# Nanobody substitutions against an RlpA-like double-psi beta-barrel protein

The target was an RlpA-like protein double-psi beta-barrel domain-containing protein from Agaricomycetes.

Target sequence, possibly a single domain: MSSHFSHFTLQLIVPLAGLGACGIVNKDTDYIAAVSHLLFDNYPGYKGGNPNNNPMCGRKVTATYKGKSVTVALTDRCEGCAVTDLDFSPSAFNQLADFALGRLSGVTWVWN

Starting nanobody, numbered sequentially along the chain: EVQLVESGGGLVQAGGSLRLSCVASGISLSGNPLAWYRQPPGNERDWVATIMDDMNFYADSVKGRFTVSRDNAKNTLYLQMNSLEPEDTATYYCWDDDNRIWGQGTLVTVSS

Folding the sequences together gives this model.
Amino acid sequence: MSSHFSHFTLQLIVPLAGLGACGIVNKDTDYIAAVSHLLFDNYPGYKGGNPNNNPMCGRKVTATYKGKSVTVALTDRCEGCAVTDLDFSPSAFNQLADFALGRLSGVTWVWN
Amino acid sequence: EVQLVESGGGLVQAGGSLRLSCVASGISLSGNPLAWYRQPPGNERDWVATIMDDMNFYADSVKGRFTVSRDNAKNTLYLQMNSLEPEDTATYYCWDDDNRIWGQGTLVTVSS
Repeated sequence: MSSHFSHFTLQLIVPLAGLGACGIVNKDTDYIAAVSHLLFDNYPGYKGGNPNNNPMCGRKVTATYKGKSVTVALTDRCEGCAVTDLDFSPSAFNQLADFALGRLSGVTWVWN
Repeated sequence: EVQLVESGGGLVQAGGSLRLSCVASGISLSGNPLAWYRQPPGNERDWVATIMDDMNFYADSVKGRFTVSRDNAKNTLYLQMNSLEPEDTATYYCWDDDNRIWGQGTLVTVSS
């Protein structure tokens, strides 16, 4: 039985005072996302140790879903994400679809 | 109609090199996030490498030894594997993230 991989965005409840892997306090109203630990931990130039020093931190990406787009800063690490998953803040998710959907399949994104 | 076909696997002694190819038909690989995964005998499929835009990502276990690349003109994803170790023994699969398809796999066996 073959495994299937899907793009999906986990419902992300980012606490107002939540400290992410990049050492930044993430807020639901910020246009931000967490990226897969597979990309975070292996980002070119990242030497391990303090995650705040990852060169990925603050880098912008643009995600597209059914003709809608949002640009977000990457500020956190997602342990449960597949390689190309993004875990959006509620404000960013809502630019693509109703946050109540919780997960979107077929989101594409590019590094800015 | 759409398929990915891996080739280049085989038996190699530790310290040796192999180059895997993944040729797509029915779709274009250009611009897509592409990945190599491997499944060691009796184990889960593990992420190996991803090429995304102009960035390459590698699992810790293969950094410095493996190189992922693509040739858009040949619609082909490559994995150059150097300094092979017995732990690299696995069936290697390519994955096109945008089209959500796997190749059939190519077996790499590294003898000590």

All structures and binding outcomes here were predicted by computer, and none was measured.

## Trial 1: D98I

Binder Asp98, in CDR3, grazed target His7 and Thr108. After D98I, predicted binding improved, and the variant became the running best. Ile98 rested against target His4, while binder Asp53 lost a hydrogen bond to the backbone of target Trp111. Trading a lightly engaged charge for a nonpolar side chain may have made this edge of the interface easier to bury.

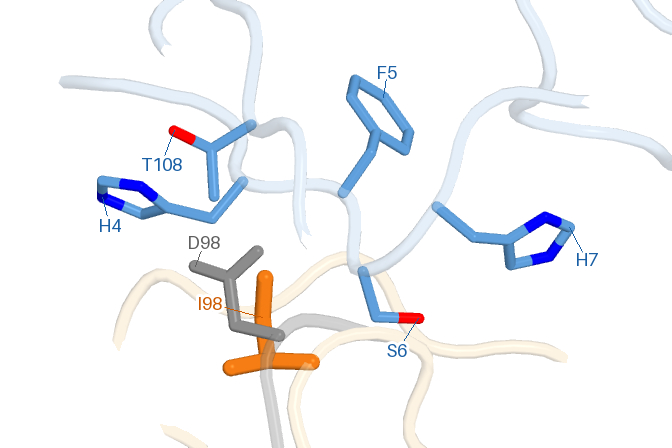
D98I, with the old side chain in gray, the new one in orange, and target His4 through His7 and Thr108 in blue. Each close-up shows one of several predicted models, with close polar atoms joined by dashes; some don't hold up in repeat predictions, and the text doesn't count them.

## Trial 2: D53A

Binder Asp53, in CDR2, now made only faint contact with target Trp111. The predicted consequence of D53A was a large loss, and the running best stood. No reliable bound arrangement emerged. Alanine removed the side chain's polar end, which may have mattered more than its faint contact suggested.

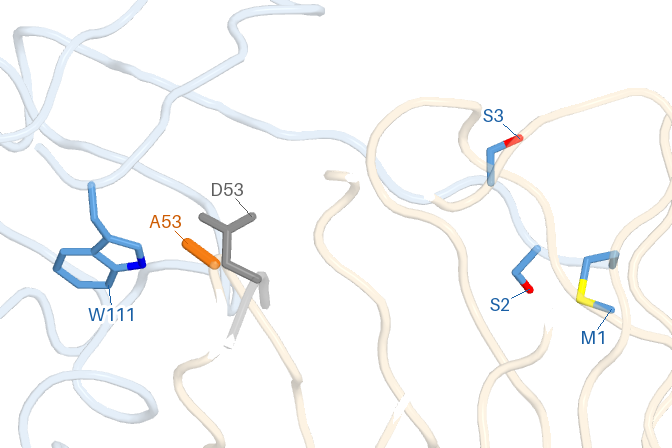
D53A beside target Trp111 and Met1 through Ser3.

## Trial 3: M55I

Binder Met55, in CDR2, lay against target Tyr43, Pro44 and Trp111. For the M55I variant, predicted binding stayed about the same, and the substitution was not kept. Isoleucine reached the same residues, suggesting that this ring-lined patch accepted nonpolar bulk in more than one shape.

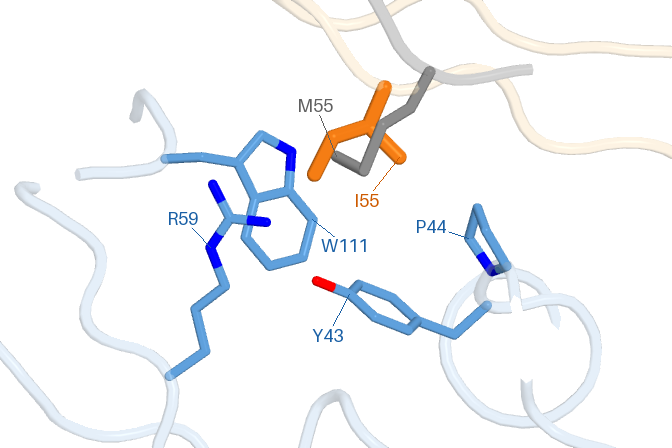
M55I with target Tyr43, Pro44, Arg59 and Trp111.

## Trial 4: F57M

Binder Phe57, in CDR2, nestled against target Leu39, Tyr43 and Pro44. Modelled binding after F57M was reduced, so phenylalanine stayed. The variant could not be placed on the target with confidence. Methionine is also hydrophobic, but its flexible chain probably could not reproduce the fit of a flat, rigid ring.

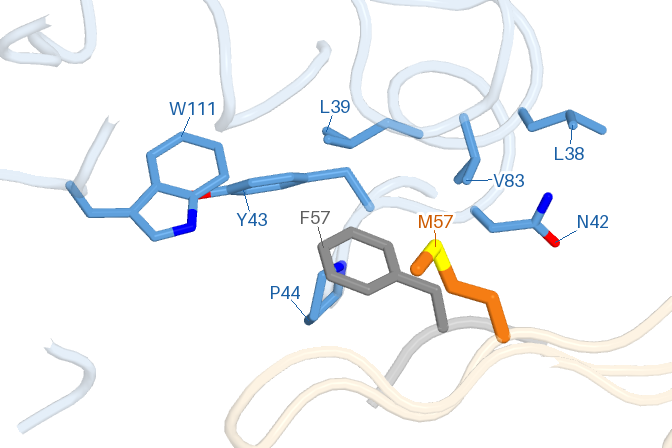
F57M among target Leu38, Leu39, Asn42, Tyr43, Pro44, Val83 and Trp111.

## Trial 5: D53L

D53L replaced the binder aspartate that brushed target Trp111. It brought a large predicted loss in complex formation and was discarded. The binding mode was uncertain. Leucine is close to aspartate in size, so its sharing alanine's outcome pointed to a need for polarity beyond simply filling space.

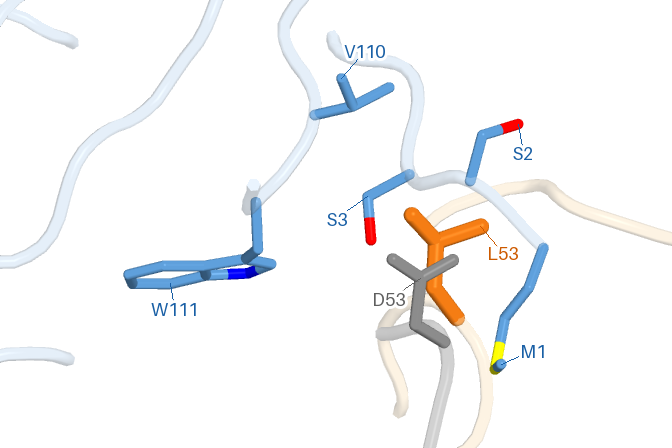
D53L, overlaid on the earlier design's pose, near target Met1 through Ser3, Val110 and Trp111.

## Trial 6: F57I and D97L

Binder Phe57 contacted target Leu39, Tyr43 and Pro44, while Asp97, in CDR3, leaned on target Thr84 and hydrogen-bonded to it. For the F57I and D97L variant, expected binding deteriorated sharply, and neither substitution was kept. No dependable complex was obtained. The pair removed both an aromatic ring and a hydrogen-bonding group, and either loss could have been responsible.

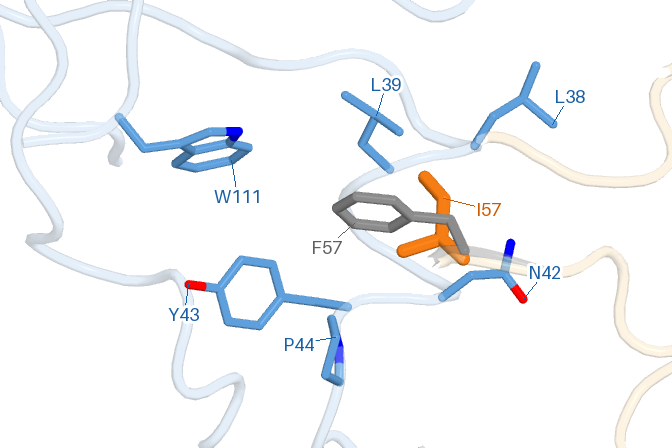
F57I, overlaid on the earlier design's pose, with target Leu38, Leu39, Asn42, Tyr43, Pro44 and Trp111.

## Trial 7: G31R and D97N

Binder Gly31, in CDR1, had no consistent target contact, and Asp97 held its hydrogen bond to target Thr84. Predicted binding after G31R and D97N was greatly reduced, leaving the running best unchanged. The variant found no convincing position on the target. Asparagine kept aspartate's shape without its charge, and arginine might have disturbed the CDR1 loop, but the effects could not be separated.

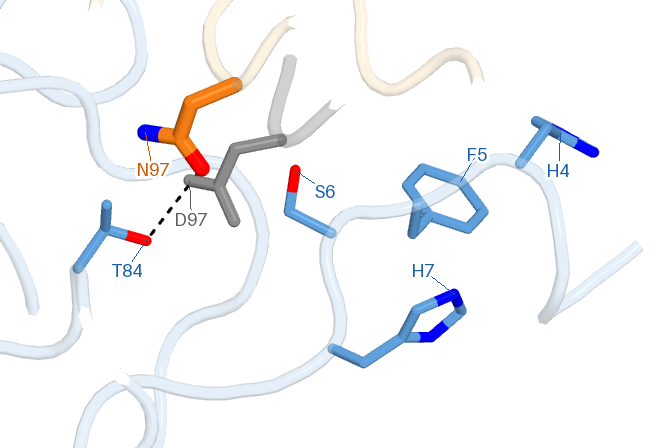
D97N near target Thr84 and His4 through His7.

## Trial 8: D97E

D97E lengthened the binder side chain that met target Thr84, while preserving its charge. The computed consequence was a loss, and Asp97 was retained. With no trustworthy structure to inspect, the likeliest inference was that charge alone was insufficient: the extra carbon may have carried the carboxylate beyond its best hydrogen-bonding position.

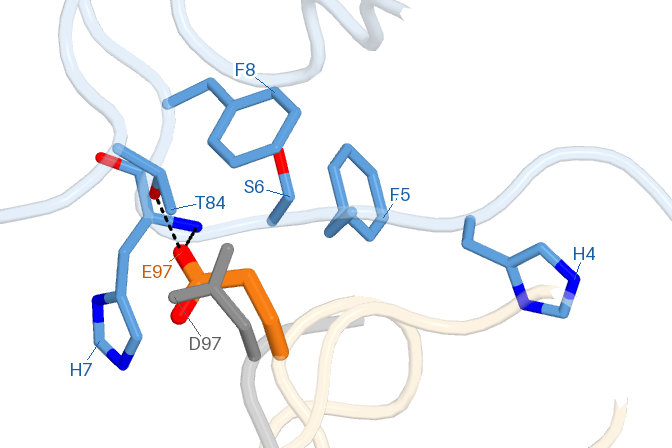
D97E with target Thr84 and His4 through Phe8.

## Trial 9: A59M and R100T

Binder Ala59, in CDR2, skimmed target Asn42, and Arg100, in CDR3, lightly touched target Ser6 and His7. For the A59M and R100T variant, predicted binding improved, making it the running best on top of D98I.

Met59 still only skimmed Asn42, and Thr100 grazed target Phe5. Elsewhere, binder Asp53 regained its hydrogen bond to the target's Trp111 backbone. That recovery may have helped, but the sparse local contacts did not explain the gain, and neither substitution could be credited alone.

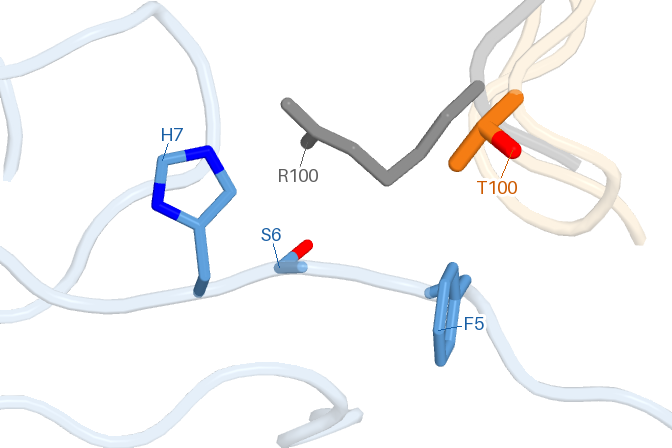
R100T beside target Phe5, Ser6 and His7.

## Trial 10: F57V

Binder Phe57 now sat against target Trp111 as well as Leu39, Tyr43 and Pro44. Modelled binding after F57V fell steeply, and the variant was dropped. Its placement on the target was unresolved. Valine was probably too short to span the hydrophobic surface covered by the phenyl ring.

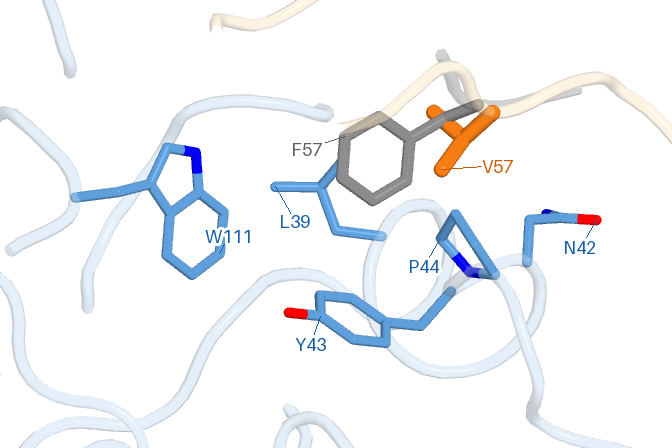
F57V with target Leu39, Asn42, Tyr43, Pro44 and Trp111.

## Trial 11: N56I and D97N

Binder Asn56, in CDR2, had a glancing contact with target Pro44, and Asp97 was hydrogen-bonded to target Thr84. Together, N56I and D97N produced a large predicted loss and were not carried forward. No credible complex emerged. D97N had now accompanied steep losses with different partners, which cast suspicion on removing the charge without isolating it as the cause.

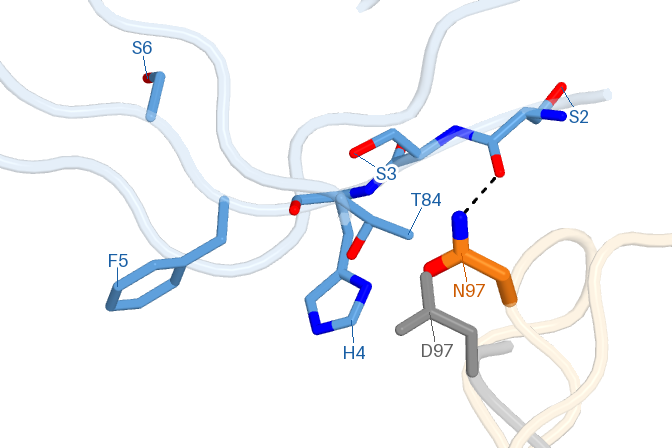
D97N near target Thr84 and Ser2 through Ser6.

## Trial 12: N56Y and F57M

Binder Asn56 brushed target Pro44, next to where Phe57 covered target Leu39, Tyr43, Pro44 and Trp111. For the N56Y and F57M variant, expected binding deteriorated markedly, so the running best stood. The bound arrangement was again uncertain. F57M had already been unfavorable alone, and a neighboring aromatic ring did not rescue it. The tyrosine's own effect remained unknown.

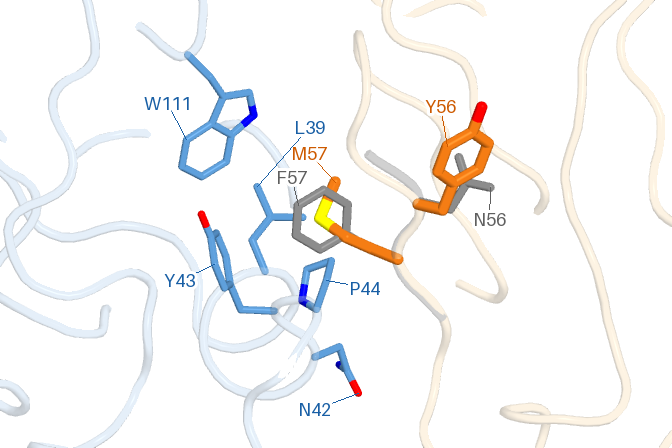
F57M and N56Y, overlaid on the earlier design's pose, with target Leu39, Asn42, Tyr43, Pro44 and Trp111.

## Trial 13: D53Q

Binder Asp53 rested on target Trp111 and hydrogen-bonded to its backbone. After D53Q, predicted binding improved greatly. The variant became the running best, retaining D98I, A59M and R100T.

Gln53 kept the backbone hydrogen bond and the Trp111 contact, and also reached target Val110. Its longer, neutral side chain probably lay along this strand more comfortably than a short charged one, and an amide can both donate and accept hydrogen bonds. That reading also fitted the losses with alanine and leucine, whose side chains can do neither.

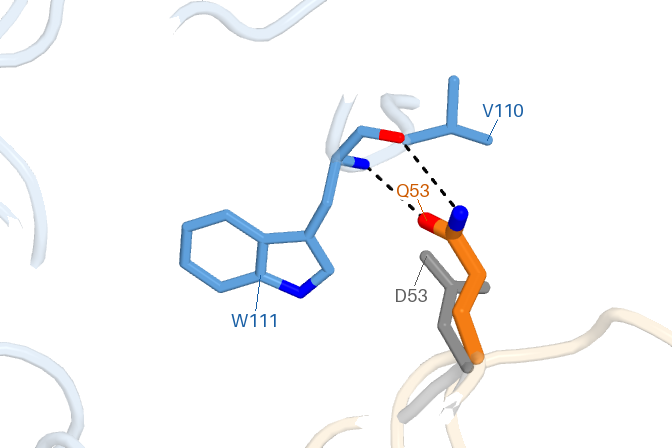
D53Q beside target Val110 and Trp111.

## Trial 14: M55L

Binder Met55 still lay against target Tyr43, Pro44 and Trp111. M55L made little difference to predicted complex formation, and methionine stayed. Leu55 contacted Tyr43 and Trp111 but no longer Pro44. As with isoleucine, a similarly sized hydrophobic side chain seemed sufficient, and the proline contact appeared dispensable at this position.

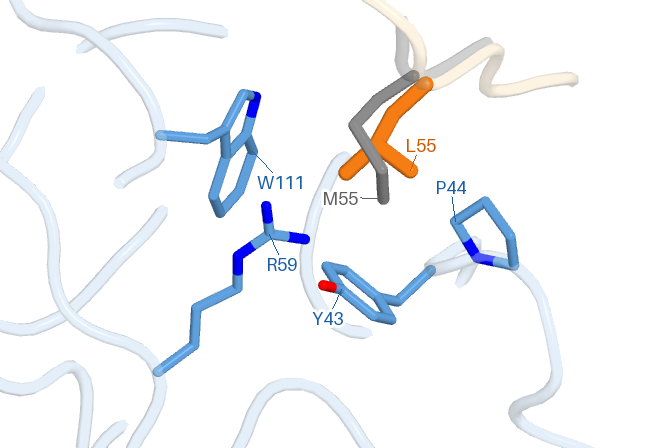
M55L with target Tyr43, Pro44, Arg59 and Trp111.

## Trial 15: P33R and Y58H

Binder Pro33, in CDR1, just reached target Thr84, and Tyr58, in CDR2, just reached target Asn42. For the P33R and Y58H variant, computed binding deteriorated severely, and both were set aside. No reliable complex was found. Such faint original contacts did not explain the loss, though either residue might have supported the shape of the nanobody's binding surface.

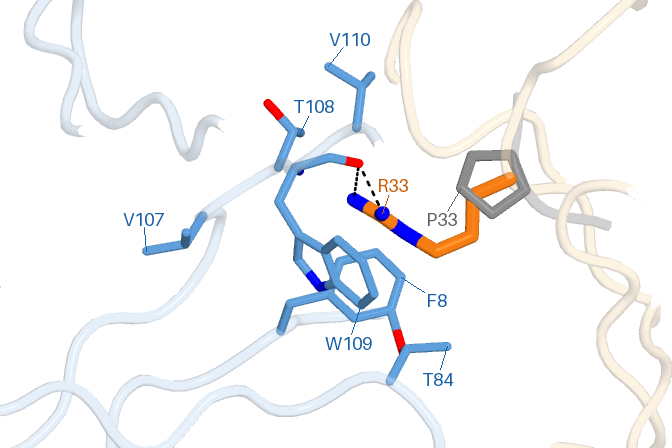
P33R near target Phe8, Thr84 and Val107 through Val110.

## Trial 16: D97W

D97W put a large aromatic side chain where the binder's aspartate touched and hydrogen-bonded to target Thr84. Predicted binding afterward was much weaker, so Asp97 remained. The variant had no well-defined position on the target. Tryptophan removed the carboxylate and may have crowded the loop. Together with the glutamate result, this suggested a preference for a short acidic group.

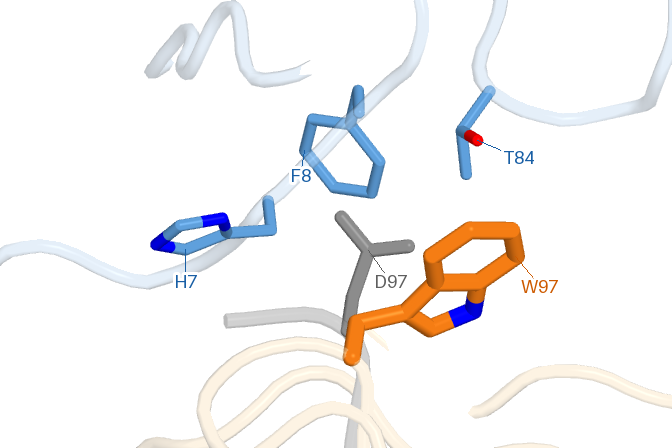
D97W with target His7, Phe8 and Thr84.

## Trial 17: M55A and T100L

Binder Met55 contacted target Tyr43, Pro44 and Trp111, whereas Thr100 by now had no persistent target contact. The modelled consequence of M55A and T100L was a large loss, and the pair was rejected. No dependable structure resulted. Alanine plausibly left bare a patch that methionine, isoleucine and leucine had each covered, although a contribution from T100L could not be excluded.

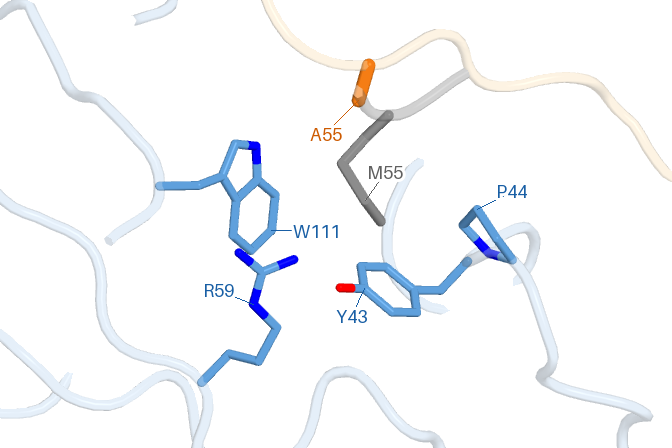
M55A with target Tyr43, Pro44, Arg59 and Trp111.

## Trial 18: T50S

Binder Thr50, in CDR2, made marginal contact with target Val83. For the T50S variant, predicted binding deteriorated sharply, and threonine was kept. The complex could not be modelled confidently. Serine lacks only a methyl group, and the marginal contact hardly explained so large an effect. Threonine's branching may have helped brace the neighboring binder residues.

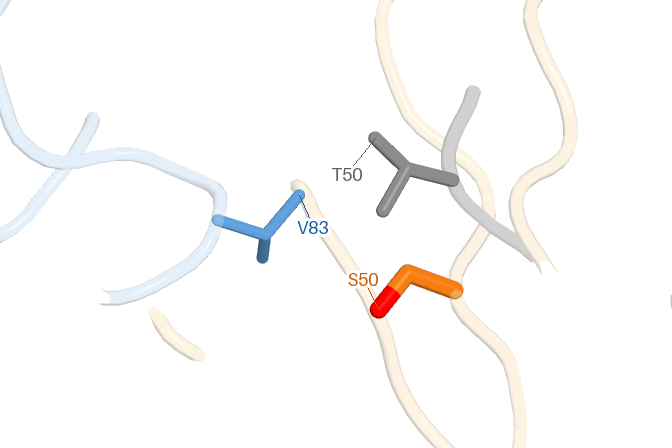
T50S beside target Val83.

## Trial 19: N56Y and F57W

Binder Asn56 grazed target Pro44, and Phe57 lay against target Leu39, Tyr43, Pro44 and Trp111. Predicted binding after N56Y and F57W was greatly reduced, and the running best stood.

Tyr56 still only grazed Pro44. Trp57 kept all of phenylalanine's partners, added target Asn42 and hydrogen-bonded to the backbone of target Leu39. These richer contacts did not account for the loss. The larger ring may have strained the fit, or the tyrosine may have disturbed CDR2, but neither substitution was tested alone.

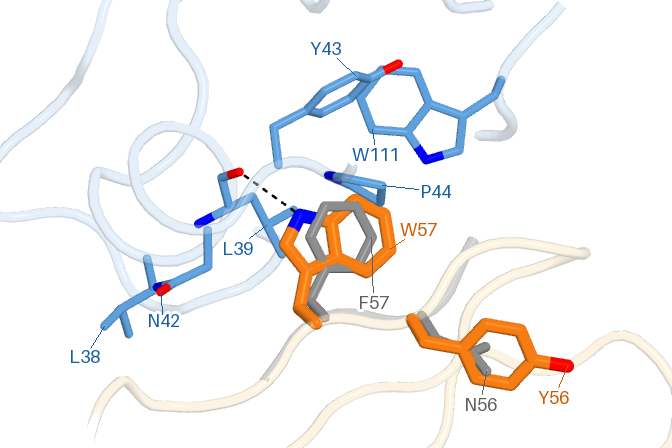
F57W and N56Y with target Leu38, Leu39, Asn42, Tyr43, Pro44 and Trp111.

## The final design

The overall best came from trial 13 and carried D53Q, A59M, D98I and R100T. Its predicted binding was far better than that of the starting nanobody, and its interface was modelled with confidence.

Final sequence: EVQLVESGGGLVQAGGSLRLSCVASGISLSGNPLAWYRQPPGNERDWVATIMQDMNFYMDSVKGRFTVSRDNAKNTLYLQMNSLEPEDTATYYCWDDINTIWGQGTLVTVSS

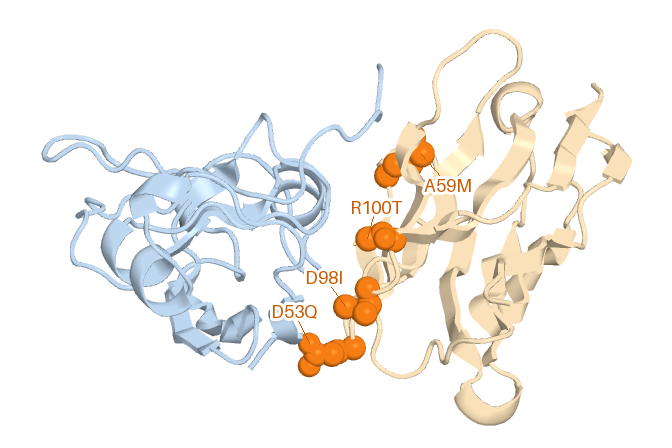
The whole final complex, with the target in pale blue, the binder in pale orange and the side chains that differ from the start as orange spheres.

## What the predictions favored against this target

The predictions favored hydrophobic coverage of the surface formed by the target's helical Leu39, loop residues Tyr43 and Pro44, and strand residues Trp109 and Trp111. Binder Met52, Met55 and Phe57 supplied it. Position 57 did best with phenylalanine, since every replacement lost ground, alone or in a pair. Position 55 accepted methionine, isoleucine or leucine. Alongside them, binder framework residue Trp47 covered target Leu38, Asn42 and Val83, and Lys63 hydrogen-bonded to target Asn42. Positions 47, 52 and 63 were never varied, so their preferences remained untested.

The polar contacts appeared selective. Binder position 53 favored glutamine, long, neutral and able to hydrogen-bond, against target Val110 and the Trp111 backbone. Position 97 favored the short, acidic aspartate against target Thr84. Next door, position 98 preferred isoleucine to aspartate, and in the final complex it rested on target Thr108. Met59 and Thr100 were supported only as a pair.

The predictions argued against nonpolar side chains at binder position 53, aliphatic ones at 57, longer or bulkier ones at 97, and serine at 50, with a less certain warning against alanine at 55. They also showed that a lightly touching residue was not necessarily free to change, and that added contacts did not guarantee better predicted binding.